A minibinder against a pyridoxamine 5'-phosphate oxidase family protein

The binder covers a surface built from a helix near the target's N-terminus, a hydrophobic patch beside it and a strand near the C-terminus, with a tryptophan-bearing loop at one edge. The target is a Nocardioides protein of the pyridoxamine 5'-phosphate oxidase family, and the binder has 84 residues. All structures and binding outcomes here come from computation, not from experiment.

Target sequence: MAVPYELTYSECQALLRSGVFGRIGLSTPHGPAVVPVNYAVSDSAILIRTATNGLLATHGRGVRVAFEIDHVDYTFHRGWSVMARGTTTIADDPDEVARLPWGWEPKPWAGGDRPLLVTLPLTELTGRRLGAGWNPMSELPGRRAWSQPLP

Starting binder sequence: MKYEFEITDPESGKKVIVEVSDIEKGDKQQLYNLLYTAIFFLVKEGELVSPEAKYLIEKYGGNANKELVEKLKKILKVKIKRID

The predicted pose of the binder on its target:
């Protein structure tokens, strides 16, 4: 049975939860830019902490962006990608941005103060499988998985 | 850090071992998200056949929360241990 090339919405949602790092593409006055970000996934949105003086804070308020994650295996030439598209909101009220539920907190690897909370709704998700011999369990980002069937 | 998920399908008795690595110290959120992703694809691939797990995966899709993951852990008798 052939595995579909395009990922379903549910598969995209599941894969989004398998990672903590991705990139946002946005328009700027100097052309498109790609900003690497750490992220978390709530019930309904991708959540990102960002600094007040960066590209995302400057050009990413209330605008349509793309967010992308992927994983590729350079030895077996396979993997997957997931893209979310939508309109961002950015909150800077300290009381609101400090009150994320357990499990929804993005954890930036970069140093420095990142008081802004960027929210991207999960309304438009697309994704694709890359290569042949695809095994979803072995293609988790930065992870290795296997199964052991029992008789 | 490296962890092992032992997932047991109560319908078939099949035991699936999932090893995950590169987990940051104390990041239980990351562990739960990876556990859900693993269960989601194990059900979708037919490795887990529990009617309860299949129902929950179909109902919620890839959209998990902590309460759903806790329910799946109970249904599938999930054991999590650090292995490094």
């Amino acid at each position: 049975m052939a595995v579909p090339y395009e990922l379903t919405y549910s598969e995209c949602q599941a894969l989004l939860r398998s990672g903590v790092f991705g990139r946002i593409g946005l328009s700027t006055p100097h052309g498109p830019a790609v900003v690497p970000v750490n992220y978390a996934v709530s019930d309904s949105a991708i959540l990102i902490r960002t600094a007040t003086n960066g590209l995302l804070a400057t050009h990413g308020r209330g605008v349509r962006v793309a967010f992308e994650i992927d994983h590729v295996d350079y030895t077996f030439h396979r993997g997957w990608s997931v893209m979310a598209r939508g309109t961002t909101t950015i909150a800077d009220d300290p009381d609101e941005v400090a009150r994320l539920p357990w499990g929804w907190e993005p954890k930036p690897w970069a140093g420095g103060d990142r008081p802004l909370l960027v929210t991207l709704p999960l309304t438009e998700l697309t994704g694709r499988r890359l290569g042949a011999g695809w095994n979803p369990m072995s293609e988790l980002p930065g992870r290795r998985a296997w199964s052991q069937p029992l008789p | 850090m490296k962890y092992e998920f032992e997932i047991t399908d109560p319908e078939s008795g099949k035991k699936v071992i999932v090893e995950v690595s590169d987990i940051e110290k104390g990041d239980k959120q990351q562990l739960y998200n990876l556990l859900y992703t693993a269960i989601f694809f194990l059900v979708k691939e037919g490795e887990l056949v529990s009617p309860e797990a299949k129902y929950l995966i179909e109902k919620y899709g890839g959209n998990a929360n902590k309460e759903l993951v806790e329910k799946l852990k109970k249904i599938l008798k999930v054991k999590i241990k650090r292995i490094d």

At the start, the binder's first helix lays N33, L34, T37, F40 and F41 along the target helix from S10 to S18, while its F41 and L42 reach the patch at target P136 and M137. Binder E19, on the second strand, forms a salt bridge with target R144, and the loop carrying binder G62 and N63 hydrogen-bonds to target Q13 and R17. Each variant is compared with the working design, the best so far, and mutations always refer to the binder.

V20A leaves the modelled interface essentially unchanged. On the second strand, the valine only grazes target R143 and R144, and the alanine similarly brushes G142 and R143. So little is in contact that trimming the side chain apparently costs little. The starting sequence remains the working design.

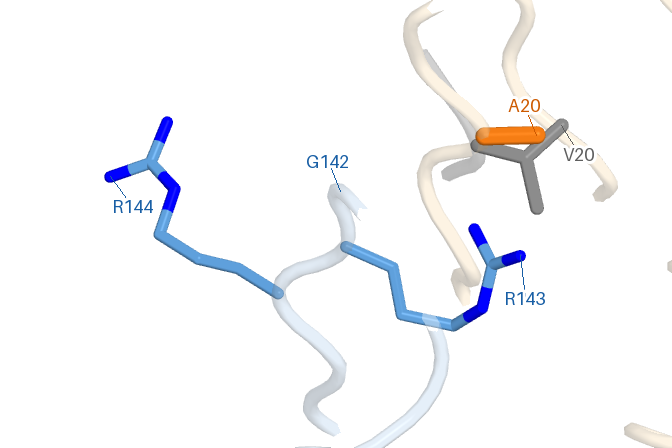
V20A near target G142, R143 and R144, with the old side chain in gray, the new one in orange and target residues in blue. Here and below, any dashes link polar atoms that lie close in one sampled model; the text goes by what most predictions agree on, which may be fewer bonds.

With S12T, the modelled interface improves. Neither serine nor threonine has a lasting contact with the target from this loop. Elsewhere, binder Y36 settles against target A14 and R17, the backbone of binder G62 switches from R17 to Q13, and binder N63 loses hydrogen bonds to both. Any effect is presumably indirect, and the contacts do not reveal its route. S12T is carried forward.

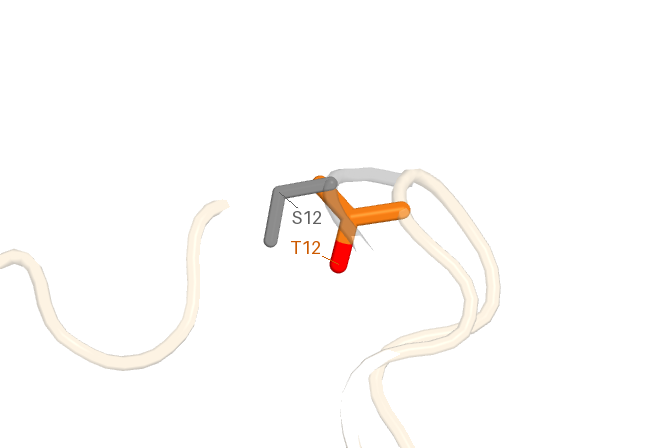
The site of S12T, with no target residue near enough to be drawn.

The predicted effect of L34Q is neutral. On the first helix, the leucine rests against target S18. Glutamine keeps that contact and adds a hydrogen bond to the S18 backbone, while binder Q29 slips off target G103. The site seems to accept an amide as readily as a hydrocarbon, and the working design keeps its leucine.

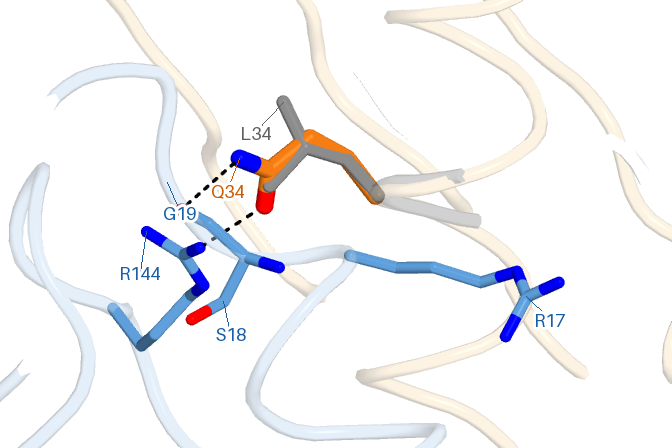
L34Q with target R17, S18, G19 and R144.

E45M makes the modelled interface deteriorate. The glutamate, further along the same helix, lightly touches target N135, P136 and M137. Methionine lies against W134 and P136, but binder Y36 loses its contacts with target A14 and R17. The extra hydrophobic contact at this edge may come at the expense of the fit elsewhere. The mutation is dropped.

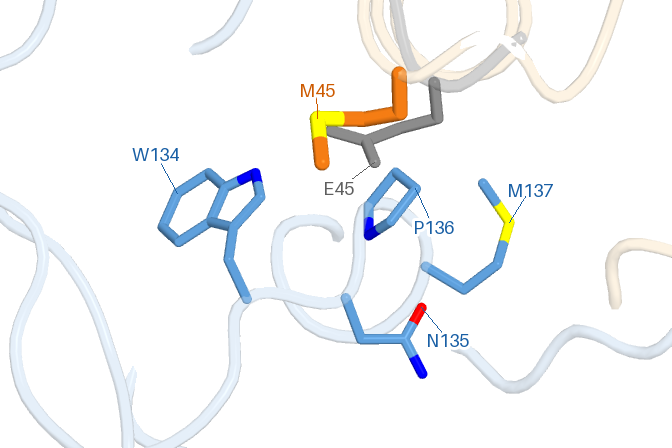
E45M beside target W134, N135, P136 and M137.

For E11K/V69I, the predicted effect is positive. Binder position 11 is in a loop and position 69 in the third helix, and neither holds a steady target contact before or after. The salt bridge from binder E19 to target R144, which had lapsed, returns. The charge reversal or the bulkier isoleucine could act indirectly, but their contributions cannot be separated. Both join the working design.

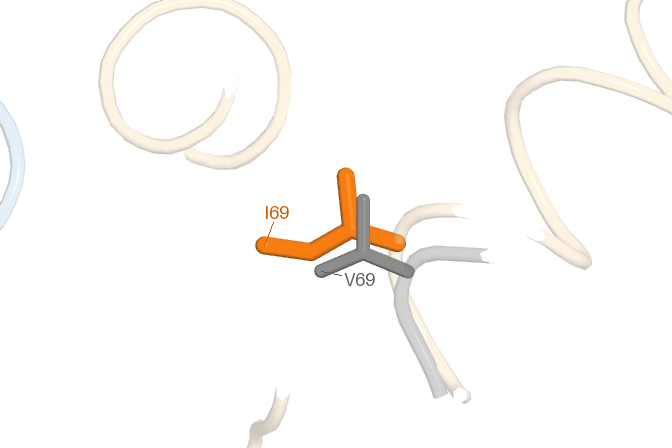
The site of V69I, where no target residue is within drawing range.

L34D/F41L has a strongly negative predicted effect. The binder no longer takes up any reliable position on the target, so there are no new contacts to read. L34 had rested on target S18 and R143, and F41 had spanned E11, A14, L15, W134 and P136. Leucine may be too small to fill the ring's place, and aspartate brings a charge into a formerly nonpolar contact. Either or both could be responsible, and neither is kept.

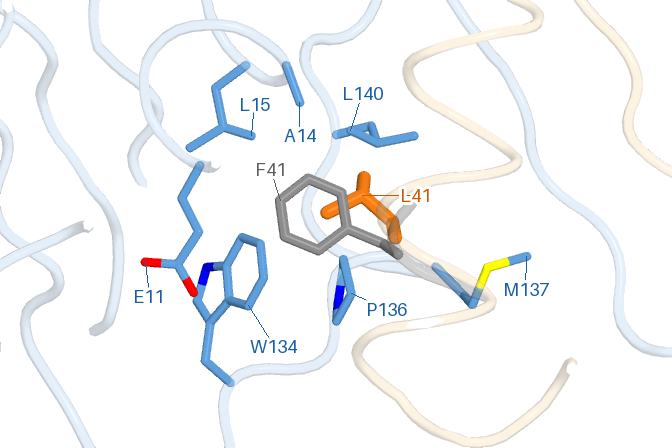
F41L among target E11, A14, L15, W134, P136, M137 and L140.

After D27E/E45K, the modelled interface is about as good as before. The longer acid at loop position 27 lies against target K107, which aspartate only skimmed. Lysine at 45 gives up the glutamate's contact with target P136 and just brushes N135, and the bridge between binder E19 and target R144 disappears. These changes may be minor or may cancel, and the working design stands.

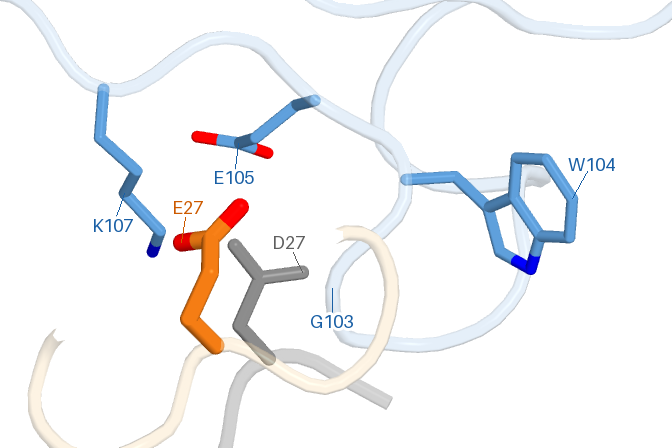
D27E near target G103, W104, E105 and K107.

E45R alone also makes no appreciable difference to the prediction. Arginine leaves target P136 and makes only glancing contact with M137. Binder Q29 gains a hydrogen bond to target W104, while binder T37 loses its packing against A14. Since glutamate, lysine and arginine all fare better than methionine, position 45 seems to suit a polar residue of either charge. E45 stays.

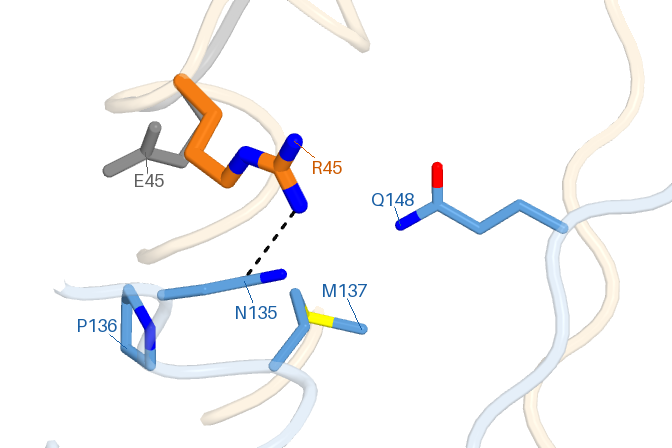
E45R with target N135, P136, M137 and Q148.

With N33W/K66A, the modelled interface deteriorates sharply. Binder N33 had hydrogen-bonded to target R17 and the backbone of V41, whereas tryptophan merely leans on R17. In the third helix, alanine at 66 still touches target W102, but the backbone bond to D43 is gone. Binder A64 also loses its bond to target R17, and binder N65 its contact with D43. Disruption of this polar network is a likely cause, though the blame cannot be divided. The pair is discarded.

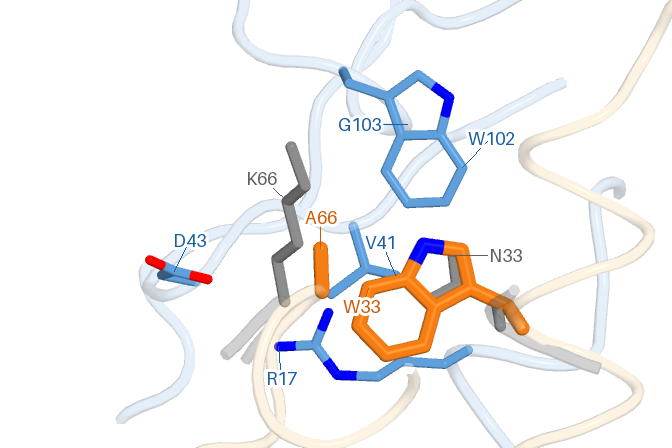
N33W/K66A with target R17, V41, D43, W102 and G103.

The predicted effect of S21N/N65E is negative. Binder S21, just past the second strand, had hydrogen bonds involving target G142 and R143, and asparagine only rests against G142. At loop position 65, a neutral amide lying on target D43 becomes a carboxylate close to that same acid. Both the lost bonds and charge repulsion could contribute, and the working design is unchanged.

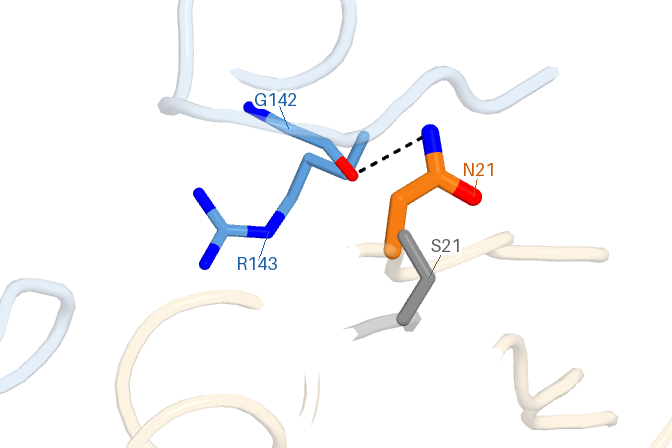
S21N next to target G142 and R143.

D27G/L34Q improves the modelled interface. Glycine at 27 trades a faint contact with target K107 for one with W104. Glutamine at 34 again bonds to the backbone of target S18, without the leucine's contact with R143. Binder Q29 now meets target S42 and binder Y32 meets W102, although binder V20 and S21 loosen their hold on R143 and G142. Glycine may let the start of the helix settle differently. L34Q alone was neutral, but in an earlier background, so the gain cannot be assigned to glycine with certainty. Both mutations are carried forward.

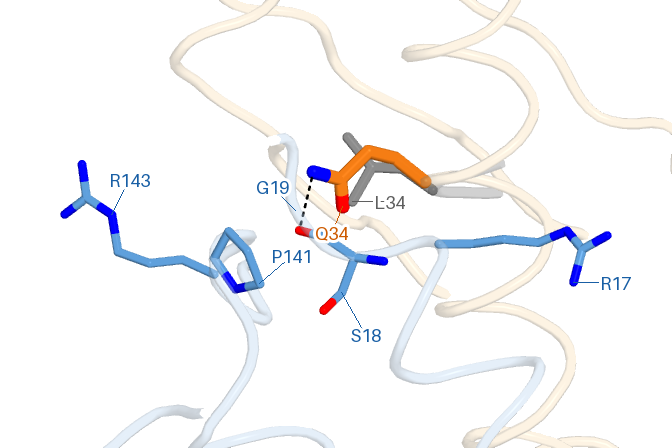
L34Q with target R17, S18, G19, P141 and R143.

A64S has a large negative predicted effect. The backbone of this loop alanine hydrogen-bonds to target R17, while the serine hardly reaches it. Binder G62 picks up a bond to R17, but binder N33 loses its own, and binder Q29 and Y32 come away from target W102. Even a hydroxyl seems enough to unsettle the arrangement around the arginine, so alanine is retained.

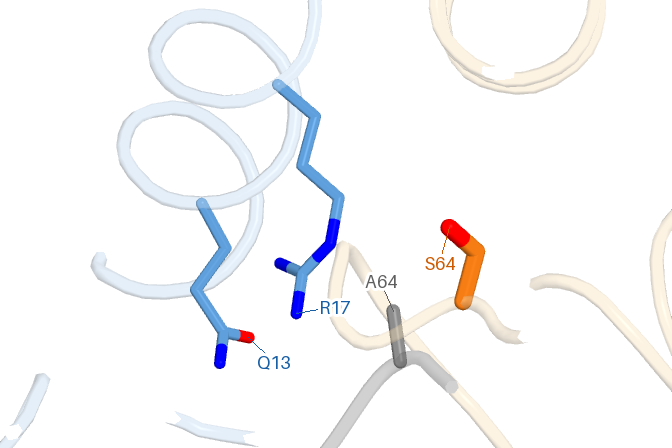
A64S beside target Q13 and R17.

Under T37V/F40L, the modelled interface deteriorates. Binder T37 had hydrogen-bonded to the backbone of target A14 and touched L140. Valine, similar in shape but lacking the hydroxyl, sits against A14, L15 and P141 instead. Leucine at 40 scarcely reaches target S10, E11 and A14, which the phenylalanine covered. The binder shifts, and its N33 loses the bond to target V41. Both mutations plausibly weaken the seating of the helix, and neither is adopted.

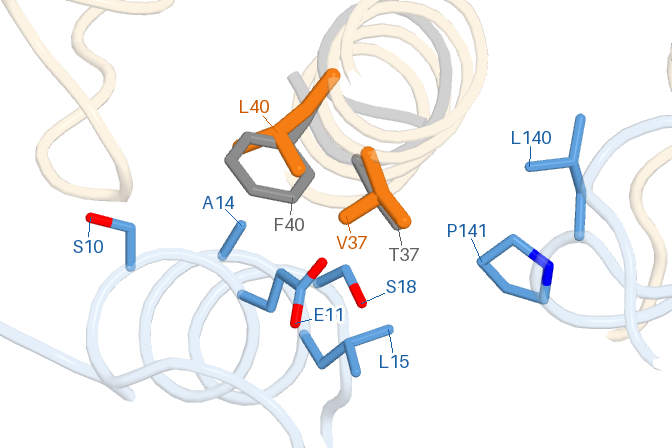
T37V/F40L with target S10, E11, A14, L15, S18, L140 and P141.

I17Q is roughly neutral in the prediction. On the second strand, isoleucine packs against target W146 and shares a backbone hydrogen bond with it. Glutamine keeps only light contact with W146 and its neighbours, while binder V18 gains a contact with target M137. That may compensate, or the strand pairing may contribute little. The working design keeps I17.

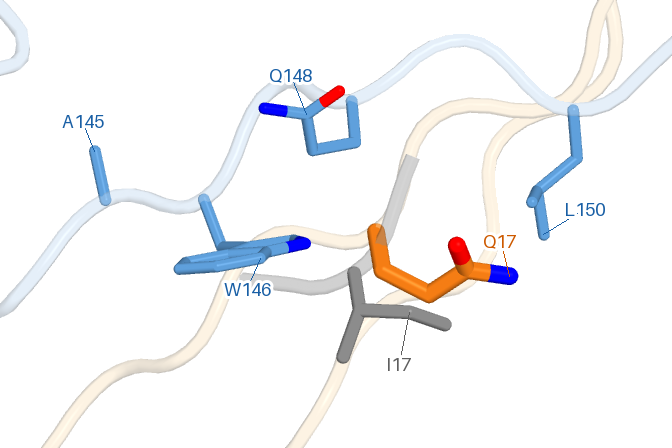
I17Q near target A145, W146, Q148 and L150.

For G26F/Q34D, the predicted effect is negative. Phenylalanine at loop position 26 lands on target V20, and binder Q30 loses its own contact there. Aspartate at 34 forms a salt bridge with target R143 but abandons the glutamine's packing and hydrogen bond at S18. The new contacts seem not to repay those they replace, though neither mutation is tested alone. Both are dropped.

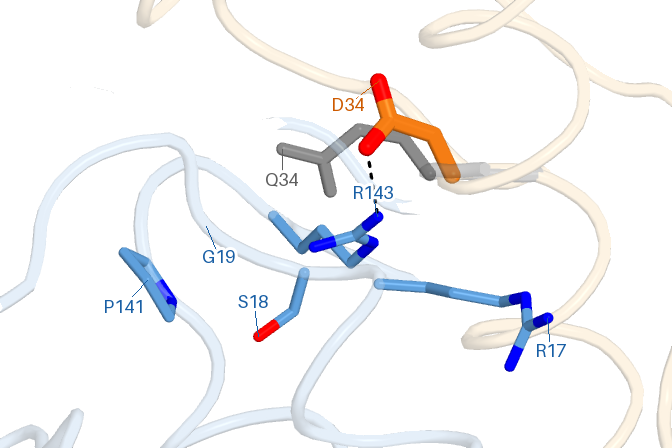
Q34D with target R17, S18, G19, P141 and R143.

K14N/A64Q makes the modelled interface deteriorate markedly. Binder position 14, on the second strand, is only loosely in touch with the target around L150 either way. Glutamine at 64 packs against target R17 and hydrogen-bonds to it, but the alanine's backbone bond is lost, as is the contact of binder Y36 with R17. The parallel with A64S points toward position 64, without excluding a part for K14N. The variant is set aside.

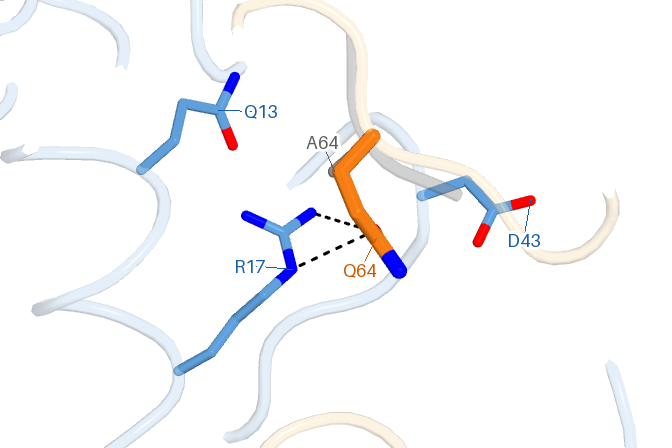
A64Q with target Q13, R17 and D43.

The best design overall therefore carries E11K/S12T/D27G/L34Q/V69I. Its modelled interface is much better than the starting one, and is predicted with confidence.

Final binder sequence: MKYEFEITDPKTGKKVIVEVSDIEKGGKQQLYNQLYTAIFFLVKEGELVSPEAKYLIEKYGGNANKELIEKLKKILKVKIKRID

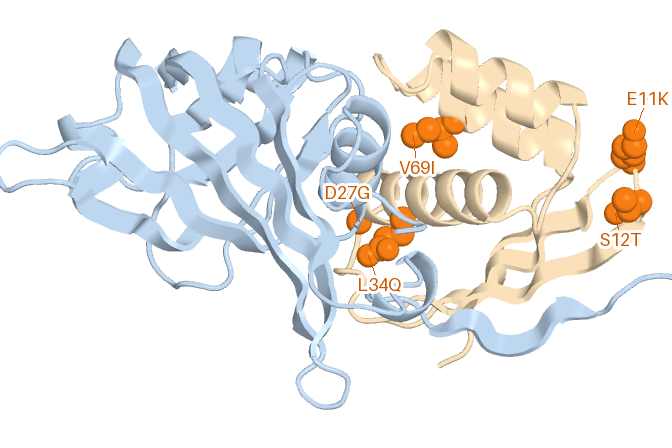
The whole final complex, with the target in pale blue, the binder in pale orange and side chains that differ from the start as orange spheres.

The predictions favor a binder helix seated along the target's N-terminal helix. They favor phenylalanines at binder 40 and 41, covering target S10, E11, A14 and L15 and reaching P136, and a threonine at 37 to bond with the A14 backbone, though these were only changed in pairs. Around target R17, they favor an amide at binder 33, Y36 alongside, and alanine at 64 with its backbone bond intact. Near target D43 and W102, neutral N65 and K66 complete the preferred arrangement. Position 34 takes leucine or glutamine against target S18, with glutamine and G27 together the best combination seen, and 45 does best with a charged side chain. Binder strand positions 17 and 20 are more forgiving.

The predictions disfavor serine or glutamine at 64 and methionine at 45. On the less certain evidence of paired mutations, they also disfavor smaller residues at 40 and 41, bulk at 33, aspartate at 34 and an acid facing target D43. Some predicted gains come from residues that do not contact the target, while a new contact often brings no benefit when established ones are lost.